# Side-chain swaps in a minibinder against 3-dehydroquinate dehydratase

The target is 3-dehydroquinate dehydratase from Polynucleobacter necessarius subsp. necessarius.

Target sequence: MSKKASILVIQGPNLNLLGSRESDVYGKTTLEDIHQKLGELATAQSVDLSTYQSNHEGELIDRIQKAKQDGVDFIIINPGAFTHTSVALRDVLAGVAIPFTEVHLSNIHQREEFRKHSYLSDIATGVICGLGAIGYELALQAAITRIKK

Starting binder sequence: GKKKFDPKKYYSLLVQFVKLAVELDMKLEEMGIKPKPYVLHVDFEEVSKKKGFKKKKNYLEELKEKSGLKEKFDENISLLEQIYEQMQIQKNQ

The predicted pose of the binder on its target:
Amino acid sequence: MSKKASILVIQGPNLNLLGSRESDVYGKTTLEDIHQKLGELATAQSVDLSTYQSNHEGELIDRIQKAKQDGVDFIIINPGAFTHTSVALRDVLAGVAIPFTEVHLSNIHQREEFRKHSYLSDIATGVICGLGAIGYELALQAAITRIKK
Amino acid sequence: GKKKFDPKKYYSLLVQFVKLAVELDMKLEEMGIKPKPYVLHVDFEEVSKKKGFKKKKNYLEELKEKSGLKEKFDENISLLEQIYEQMQIQKNQ
């Protein structure tokens, strides 16, 4: 009996504010708009999509641990600022061993020096950055391609 | 005025690129080769400085050159071409 493929989208700190501030940088698209669009695309491909956003590192870690128990097949993660600071997030992603794509709305490699380093990128399947909200749709296409072989 | 790179304009090509990168990685894994994580970004300054061609092949090559995927694709060009041709044949070309 085949199980429906499952993808989890994890959003780090402050991403809940997308579309309300800095709209001339990232546009007016909200996190809710992104998640709705991803849900529509996933449904069209018969894939289950779950989303989770938190400003709290421990909650993100707990949700990723739960993803293993839930049988999640692929993670799409925008870690926000935790990209540059969280060994704990790196460790839980490595520990659950669920393949994941790292997403950033802006090109983190063209900002401050401390933003050029990611604790996640070397263990991700891929990194998509600097493409705005479309980056999430591309990450979803990558995930579906991987899990549907 | 300044012209901002619009990923929506290139959405179909970007989808094609990410699928090619994933398919390439899966083929490498079948061959026992652990692939490096792919990186997809577009250098907005390079795109805005050069006029691209409207031809389908020119768009793909120009986006490849300006994306973070250039090295990965160049190192595996023969396998990539086979995957790309299979994708176009399956689309009834």

All structures and changes in binding described here come from prediction, not measurement.

## 1. Val18Phe and Val22Leu

Both valines lie in the binder's first helix and touch target Ala142, with Val22 also reaching target Thr145 and Arg146. Predicted affinity falls sharply relative to the starting design. Phe18 adds target Ile128 and Leu138, but Leu22 keeps only Ala142, and binder Pro7 and Lys8 lose their contacts. The larger side chains may prevent the helix from seating as before.

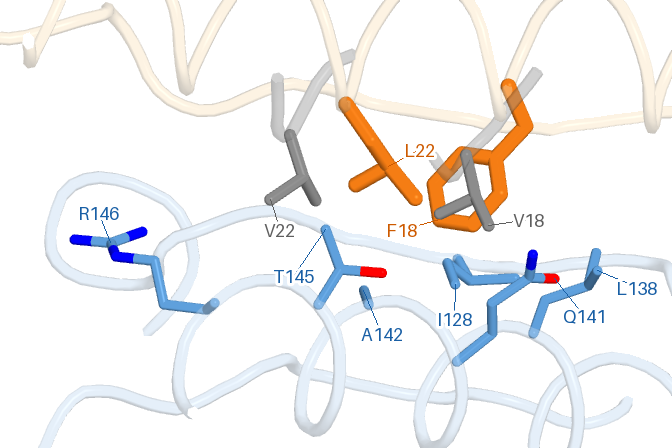
Val18Phe and Val22Leu near target Leu138, Ala142 and Thr145, with old side chains in gray, new ones in orange and target residues in blue. Each close-up shows one of several predicted models, with close polar atoms joined by dashes; the discussion ignores those that don't recur across predictions.

## 2. Asp25Phe and Glu29Lys

Further along that helix, binder Asp25 grazes target Thr125 and Arg146, and binder Glu29 forms a salt bridge with the same arginine. The mutant ranks far worse. Phe25 rests against both target residues, while Lys29 puts a positive charge beside Arg146. Trading attraction for repulsion is a likely cause, although the swaps are not tested separately.

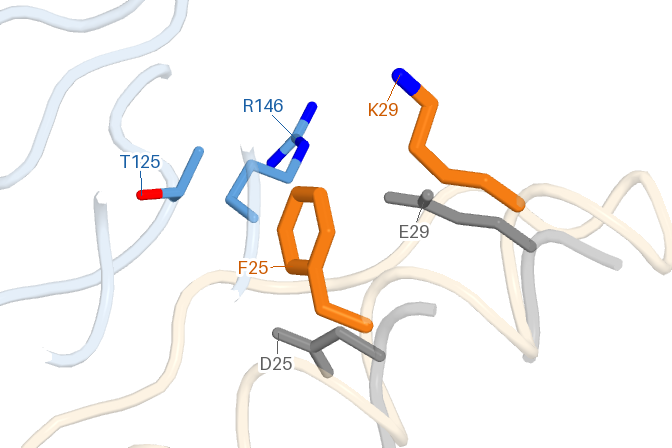
Asp25Phe and Glu29Lys beside target Thr125 and Arg146.

## 3. Glu23Thr and Met26Ser

In the binder's first helix, Glu23 contacts target Thr145, and Met26 lies against target Arg146 and Lys149. Predicted binding is essentially unchanged, and the starting design is retained. Thr23 and Ser26 only brush target Thr145 and Arg146, respectively, and binder Val42 leaves target Leu131. The longer side chains apparently contribute little here.

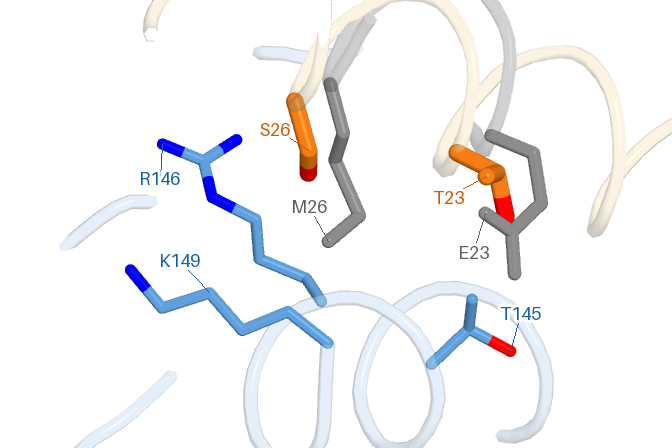
Glu23Thr and Met26Ser with target Thr145, Arg146 and Lys149.

## 4. Val15Met and Pro37Ser

Binder Val15, in the first helix, meets target Leu138 and Gln141, while Pro37, in the following loop, meets target Asp122 and Ala124. The calculation disfavors this pair. Met15 extends to target Glu137, and Ser37 hydrogen-bonds to the target backbone at Ser121 and Ala124, but binder Pro7 and Lys8 disengage. That loss, or a more flexible loop, may outweigh the gains.

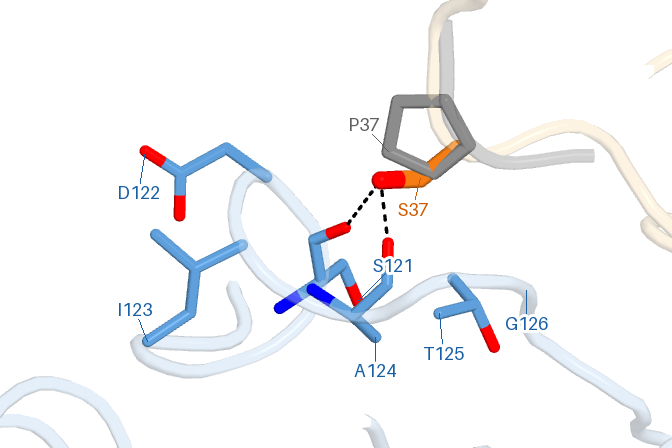
Pro37Ser alongside the target segment from Ser121 to Gly126.

## 5. His41Trp and Phe44Leu

His41, on the binder's strand, touches target Cys129, whereas Phe44, in its second helix, has no stable partner on the target. Predicted binding is weaker. Trp41 keeps Cys129 and adds target Asn107, and Leu44 skims target Gly130. These contacts do not explain the decline.

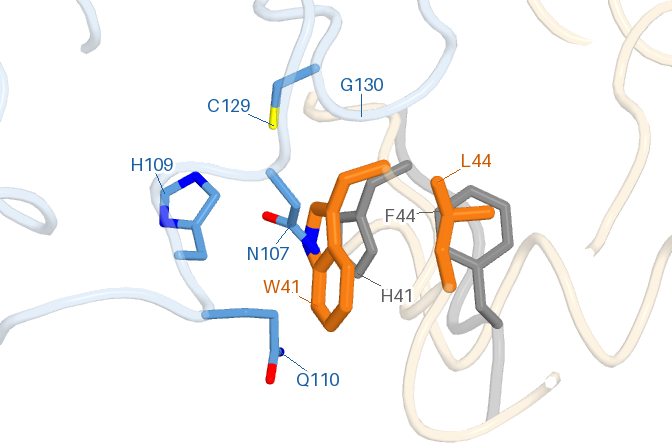
His41Trp and Phe44Leu near target Asn107, Cys129 and Gly130.

## 6. Tyr11Asn and Tyr38Asn

Tyr11, in the binder's first helix, lies against target Ile134, Glu137 and Leu138 and hydrogen-bonds to Glu137. Binder loop residue Tyr38 contacts target Thr125 and Gly126 and pairs its backbone with those of Thr125 and Val127. The mutant ranks about level with the starting design and is not carried forward.

Asn11 retains only target Ile134, and Asn38 only target Thr125. The binder shifts, releasing its Pro7 and Lys8 contacts but forming a backbone hydrogen bond from its Val42 to target Val127. New contacts of this kind may offset what the tyrosines supplied.

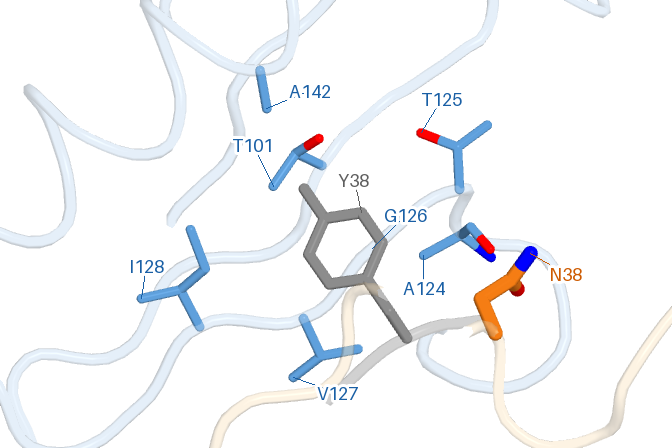
Tyr38Asn with target Thr125, Gly126 and Val127.

## 7. Tyr38Pro and Asp43Asn

Binder Tyr38 ties the loop to the target backbone at Thr125 and Val127, and Asp43, on the binder's strand, only just reaches target Gln110. Predicted affinity rises, making this the best design so far.

Pro38 touches target Thr125 without the former backbone bonds, while Asn43 hydrogen-bonds to target Asn107 and contacts Cys129. The binder shifts: its Val18, Leu40 and His41 gain target Leu138, Gly126 and Val127, respectively, as its Pro7 and Lys8 let go. Proline may stiffen the loop in this arrangement and Asn43 may anchor it, but neither can be credited alone.

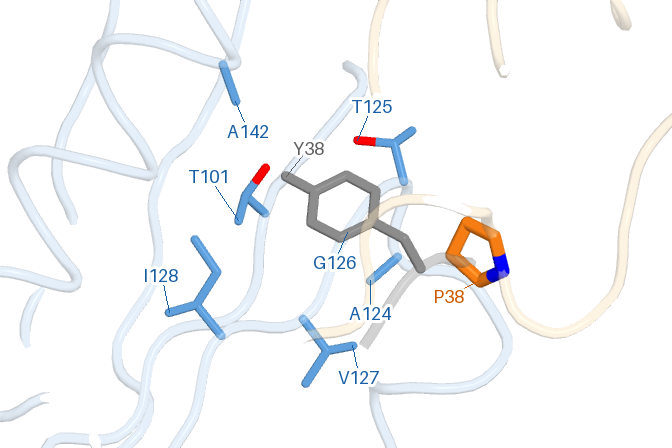
Tyr38Pro with target Thr125, Gly126 and Val127.

## 8. His41Gln and Lys66Leu

Binder His41 now rests on target Val127, and Lys66, in the binder's third helix, makes no lasting target contact. Predicted binding is much weaker than for mutant 7. Gln41 scarcely reaches Val127, and Leu66 remains off the interface. Looser packing along the strand is a plausible cause, though an effect of Leu66 on the binder's fold cannot be excluded.

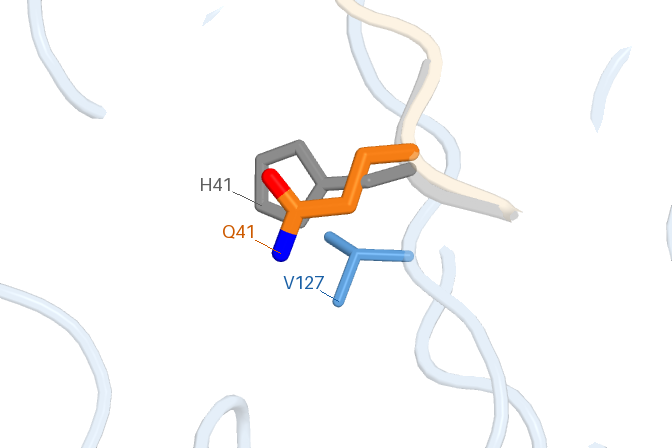
His41Gln next to target Val127.

## 9. Phe44Leu and Glu45Ala

In the binder's second helix, Phe44 now touches target Leu131 and shares a backbone hydrogen bond with target Cys129, while Glu45 grazes target Asn107 and Gln110. The ranking hardly moves, so mutant 7 stands. Leu44 keeps Leu131 but lacks the backbone bond, and Ala45 has no steady partner. A new salt bridge from binder Asp25 to target Arg146 may compensate.

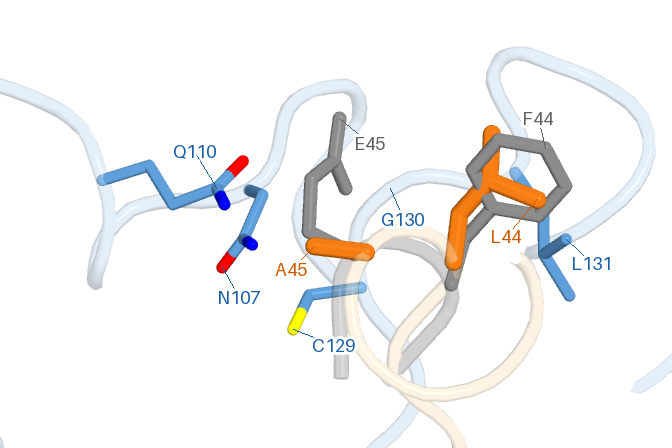
Phe44Leu and Glu45Ala near target Asn107, Cys129 and Leu131.

## 10. Asn43Glu and Glu45Asp

Binder Asn43 hydrogen-bonds to target Asn107 and touches Cys129, and binder Glu45 lightly contacts target Asn107 and Gln110. The calculation shows no clear preference, and the swaps are not kept. Glu43 hydrogen-bonds to target His109, Asp45 to target Gln110, and binder Asp25 again pairs with target Arg146. The added polar contacts may do little more than replace bonds to water.

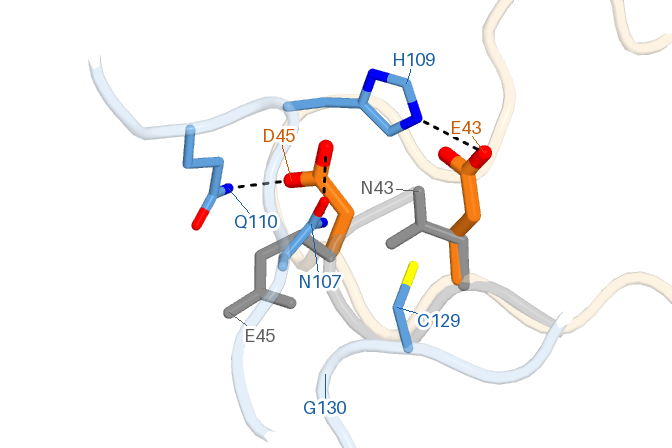
Asn43Glu and Glu45Asp facing target Asn107, His109 and Gln110.

## 11. Leu14Ile and Val15Pro

In the binder's first helix, Leu14 sits against target Leu131 and Leu138, and Val15 against target Leu138 and Gln141. The calculation strongly favors this mutant, which becomes the best design so far.

Ile14 keeps both leucines, and Pro15 touches Leu138 while its backbone hydrogen-bonds to Gln141. Elsewhere, binder Met26 gains target Thr145, and binder Glu45 engages target Ser106 and the Asn107 backbone. Binder Tyr11 gives up target Glu137, and binder Val18 leaves target Ala142. Proline often bends a helix and may reseat this one, although the share due to Ile14 is unknown.

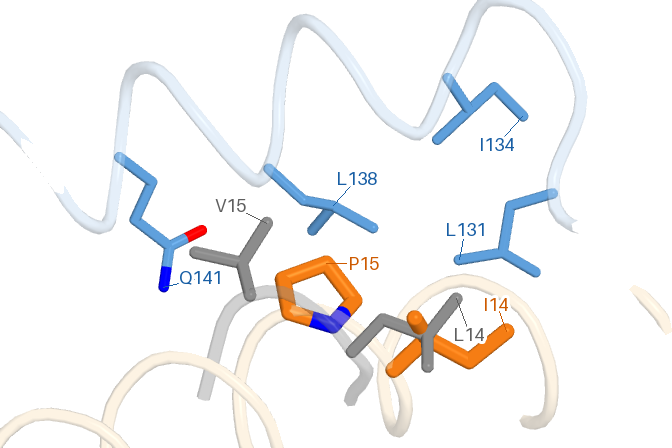
Leu14Ile and Val15Pro with target Leu131, Leu138 and Gln141.

## 12. Pro15Val and Glu45Lys

Binder Pro15 engages target Leu138 and Gln141, while binder Glu45 contacts target Ser106, Asn107 and Gly130 and hydrogen-bonds to the Asn107 backbone. Against mutant 11, predicted affinity falls steeply. Val15 touches only target Gln141, and Lys45 moves to target Gln110. Binder Ile14 and Leu40 also lose target Leu131 and Ile128, respectively. A lysine side chain cannot accept a hydrogen bond as glutamate does, but removing the proline could matter as much.

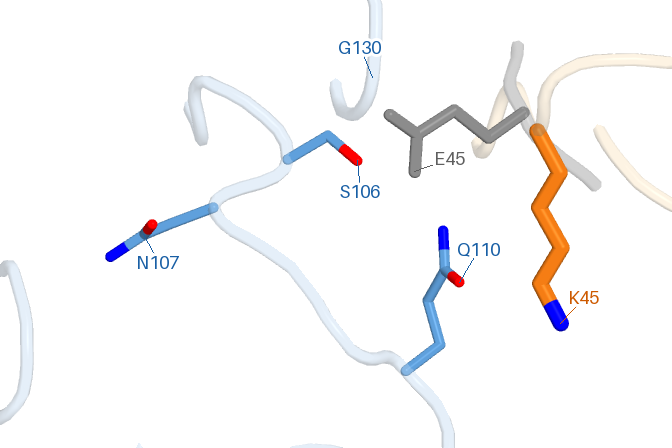
Glu45Lys among target Ser106, Asn107, Gln110 and Gly130.

## 13. Phe44Asn and Glu46Ile

In the binder's second helix, Phe44 covers target Leu131 and bonds to the Cys129 backbone, while Glu46 skims target Asn107, His109 and Gln110. This mutant ranks much worse. It cannot be placed reliably on the target, so its contacts are unknown. Because leucine is tolerated at position 44 in mutant 9, that site may need a hydrophobic side chain, though Ile46 could also be responsible.

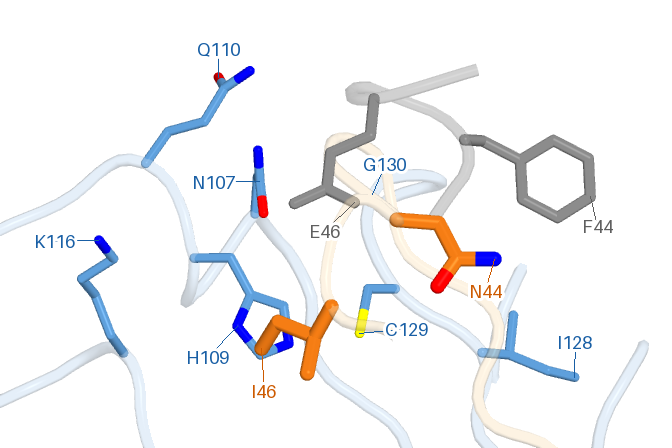
Phe44Asn and Glu46Ile superimposed on the earlier design's placement, near target Asn107, His109 and Cys129.

## 14. His41Gln and Glu45Lys

Binder His41 lies on target Val127, and binder Glu45 holds the target loop at Ser106 and Asn107. Predicted binding is far weaker, and no dependable binding arrangement emerges. Each swap also appears in an earlier disfavored mutant, which casts suspicion on both without separating their effects.

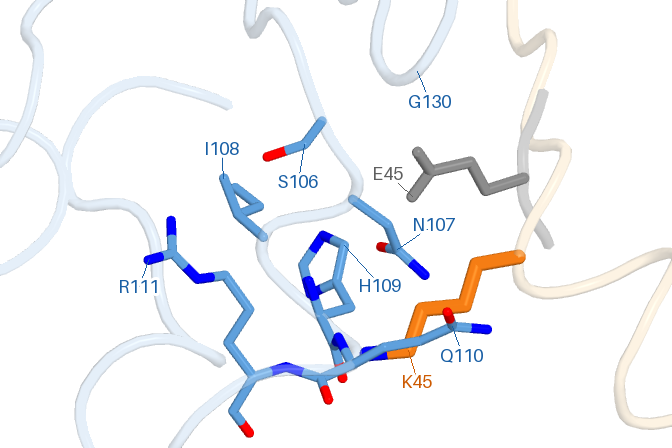
Glu45Lys overlaid on the earlier design's placement, beside target Ser106, Asn107 and Gln110.

## 15. His41Gln and Met87Gln

Binder His41 contacts target Val127, whereas Met87, in the binder's fourth helix, has no persistent target contact. Predicted affinity falls. Gln41 again makes only glancing contact with Val127, and Gln87 stays out of the interface. Similar behavior with different accompanying swaps suggests that the histidine ring fits here better than a flexible amide.

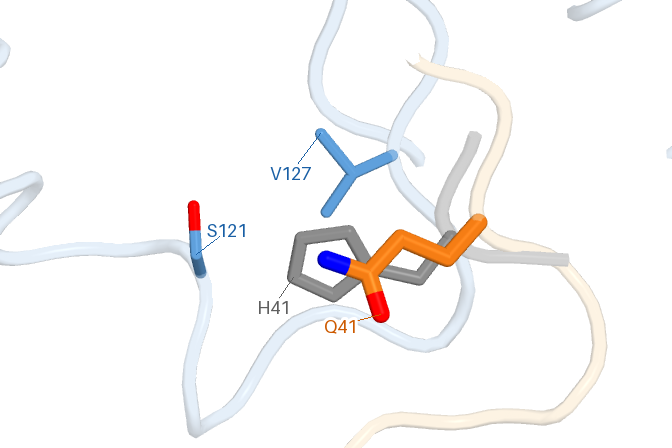
His41Gln with target Ser121 and Val127.

## 16. Tyr11Trp and Leu40Tyr

Binder Tyr11 touches target Ile134, and Leu40, in the binder's loop, nestles against target Gly126 and Ile128 while pairing with the Val127 backbone. The mutant is heavily disfavored by the calculation, which yields no trustworthy complex. Tyrosine may be too bulky beside the target strand, but Trp11 could contribute too.

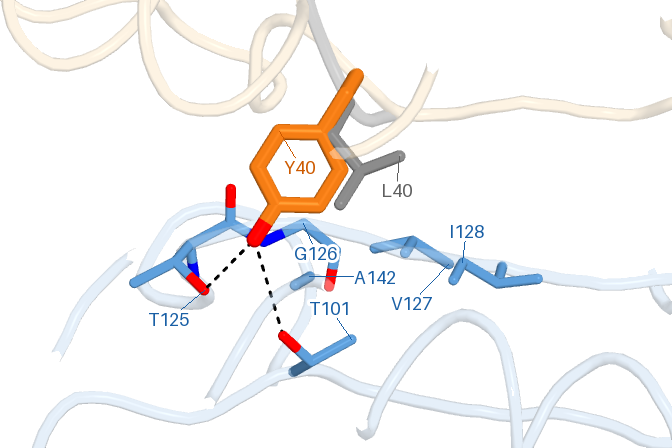
Leu40Tyr near target Gly126, Val127 and Ile128.

## 17. Asp25Arg and Glu29Trp

In the binder's first helix, Asp25 lies at the fringe of target Thr125 and Arg146, and Glu29 forms the salt bridge to Arg146. The mutant ranks far below the best design so far, and its position on the target is uncertain. As in mutant 2, the swaps remove both acids and add a positive charge near Arg146, so unfavorable electrostatics is a reasonable inference.

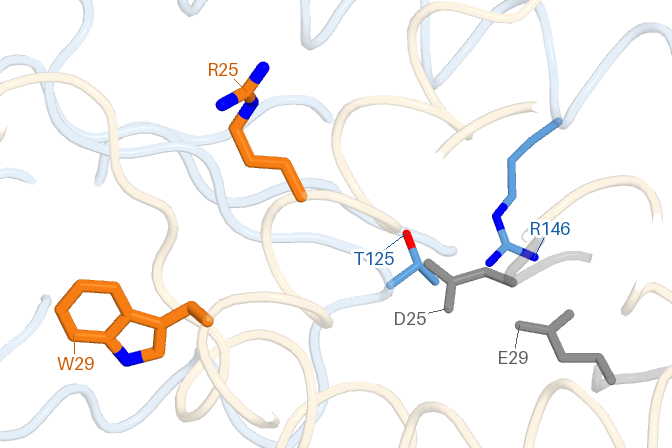
Asp25Arg and Glu29Trp mapped onto the earlier design's placement, with target Thr125 and Arg146.

## The final design and what the predictions favor

Mutant 11 is the best design overall. It carries Leu14Ile, Val15Pro, Tyr38Pro and Asp43Asn, ranks far better than the start, and has a confidently predicted interface.

Final binder sequence: GKKKFDPKKYYSLIPQFVKLAVELDMKLEEMGIKPKPPVLHVNFEEVSKKKGFKKKKNYLEELKEKSGLKEKFDENISLLEQIYEQMQIQKNQ

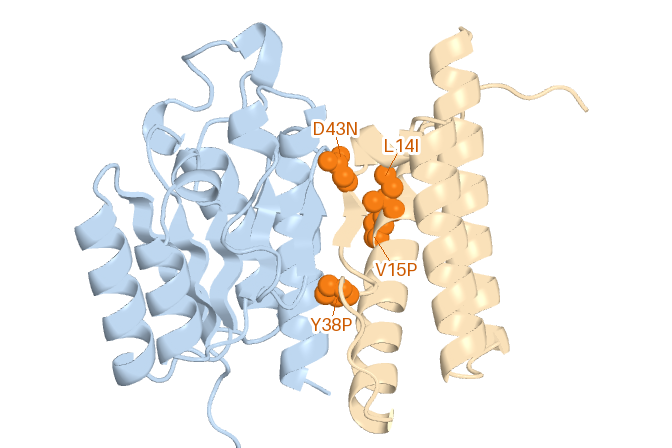
The final complex, with the target in pale blue, the binder in pale orange and side chains that differ from the start as orange spheres.

The predictions favor a binder that lays compact nonpolar side chains (Ile14, Pro15, Val18 and Val22) across target Leu131, Leu138 and Ala142, with an acid at position 29 facing target Arg146. After Pro38, binder Leu40, Val42 and Phe44 pair their backbones with the target strand at Val127 and Cys129. The preferred side chains in this stretch are leucine at 40, histidine at 41 and a hydrophobic residue at 44, with Asn43 and Glu45 hydrogen-bonding to target Asn107. Binder positions 23 and 26 appear more permissive, at least in the starting design.

Since every mutant combines swaps, preferences at single positions remain inferences. The calculations argue against added bulk at binder positions 18, 22 and 40, positive charge at 25, 29 or 45, glutamine or tryptophan at 41, and a small polar residue at 44. They favor preserving the helix fit, strand pairing and charge match over simply adding contacts.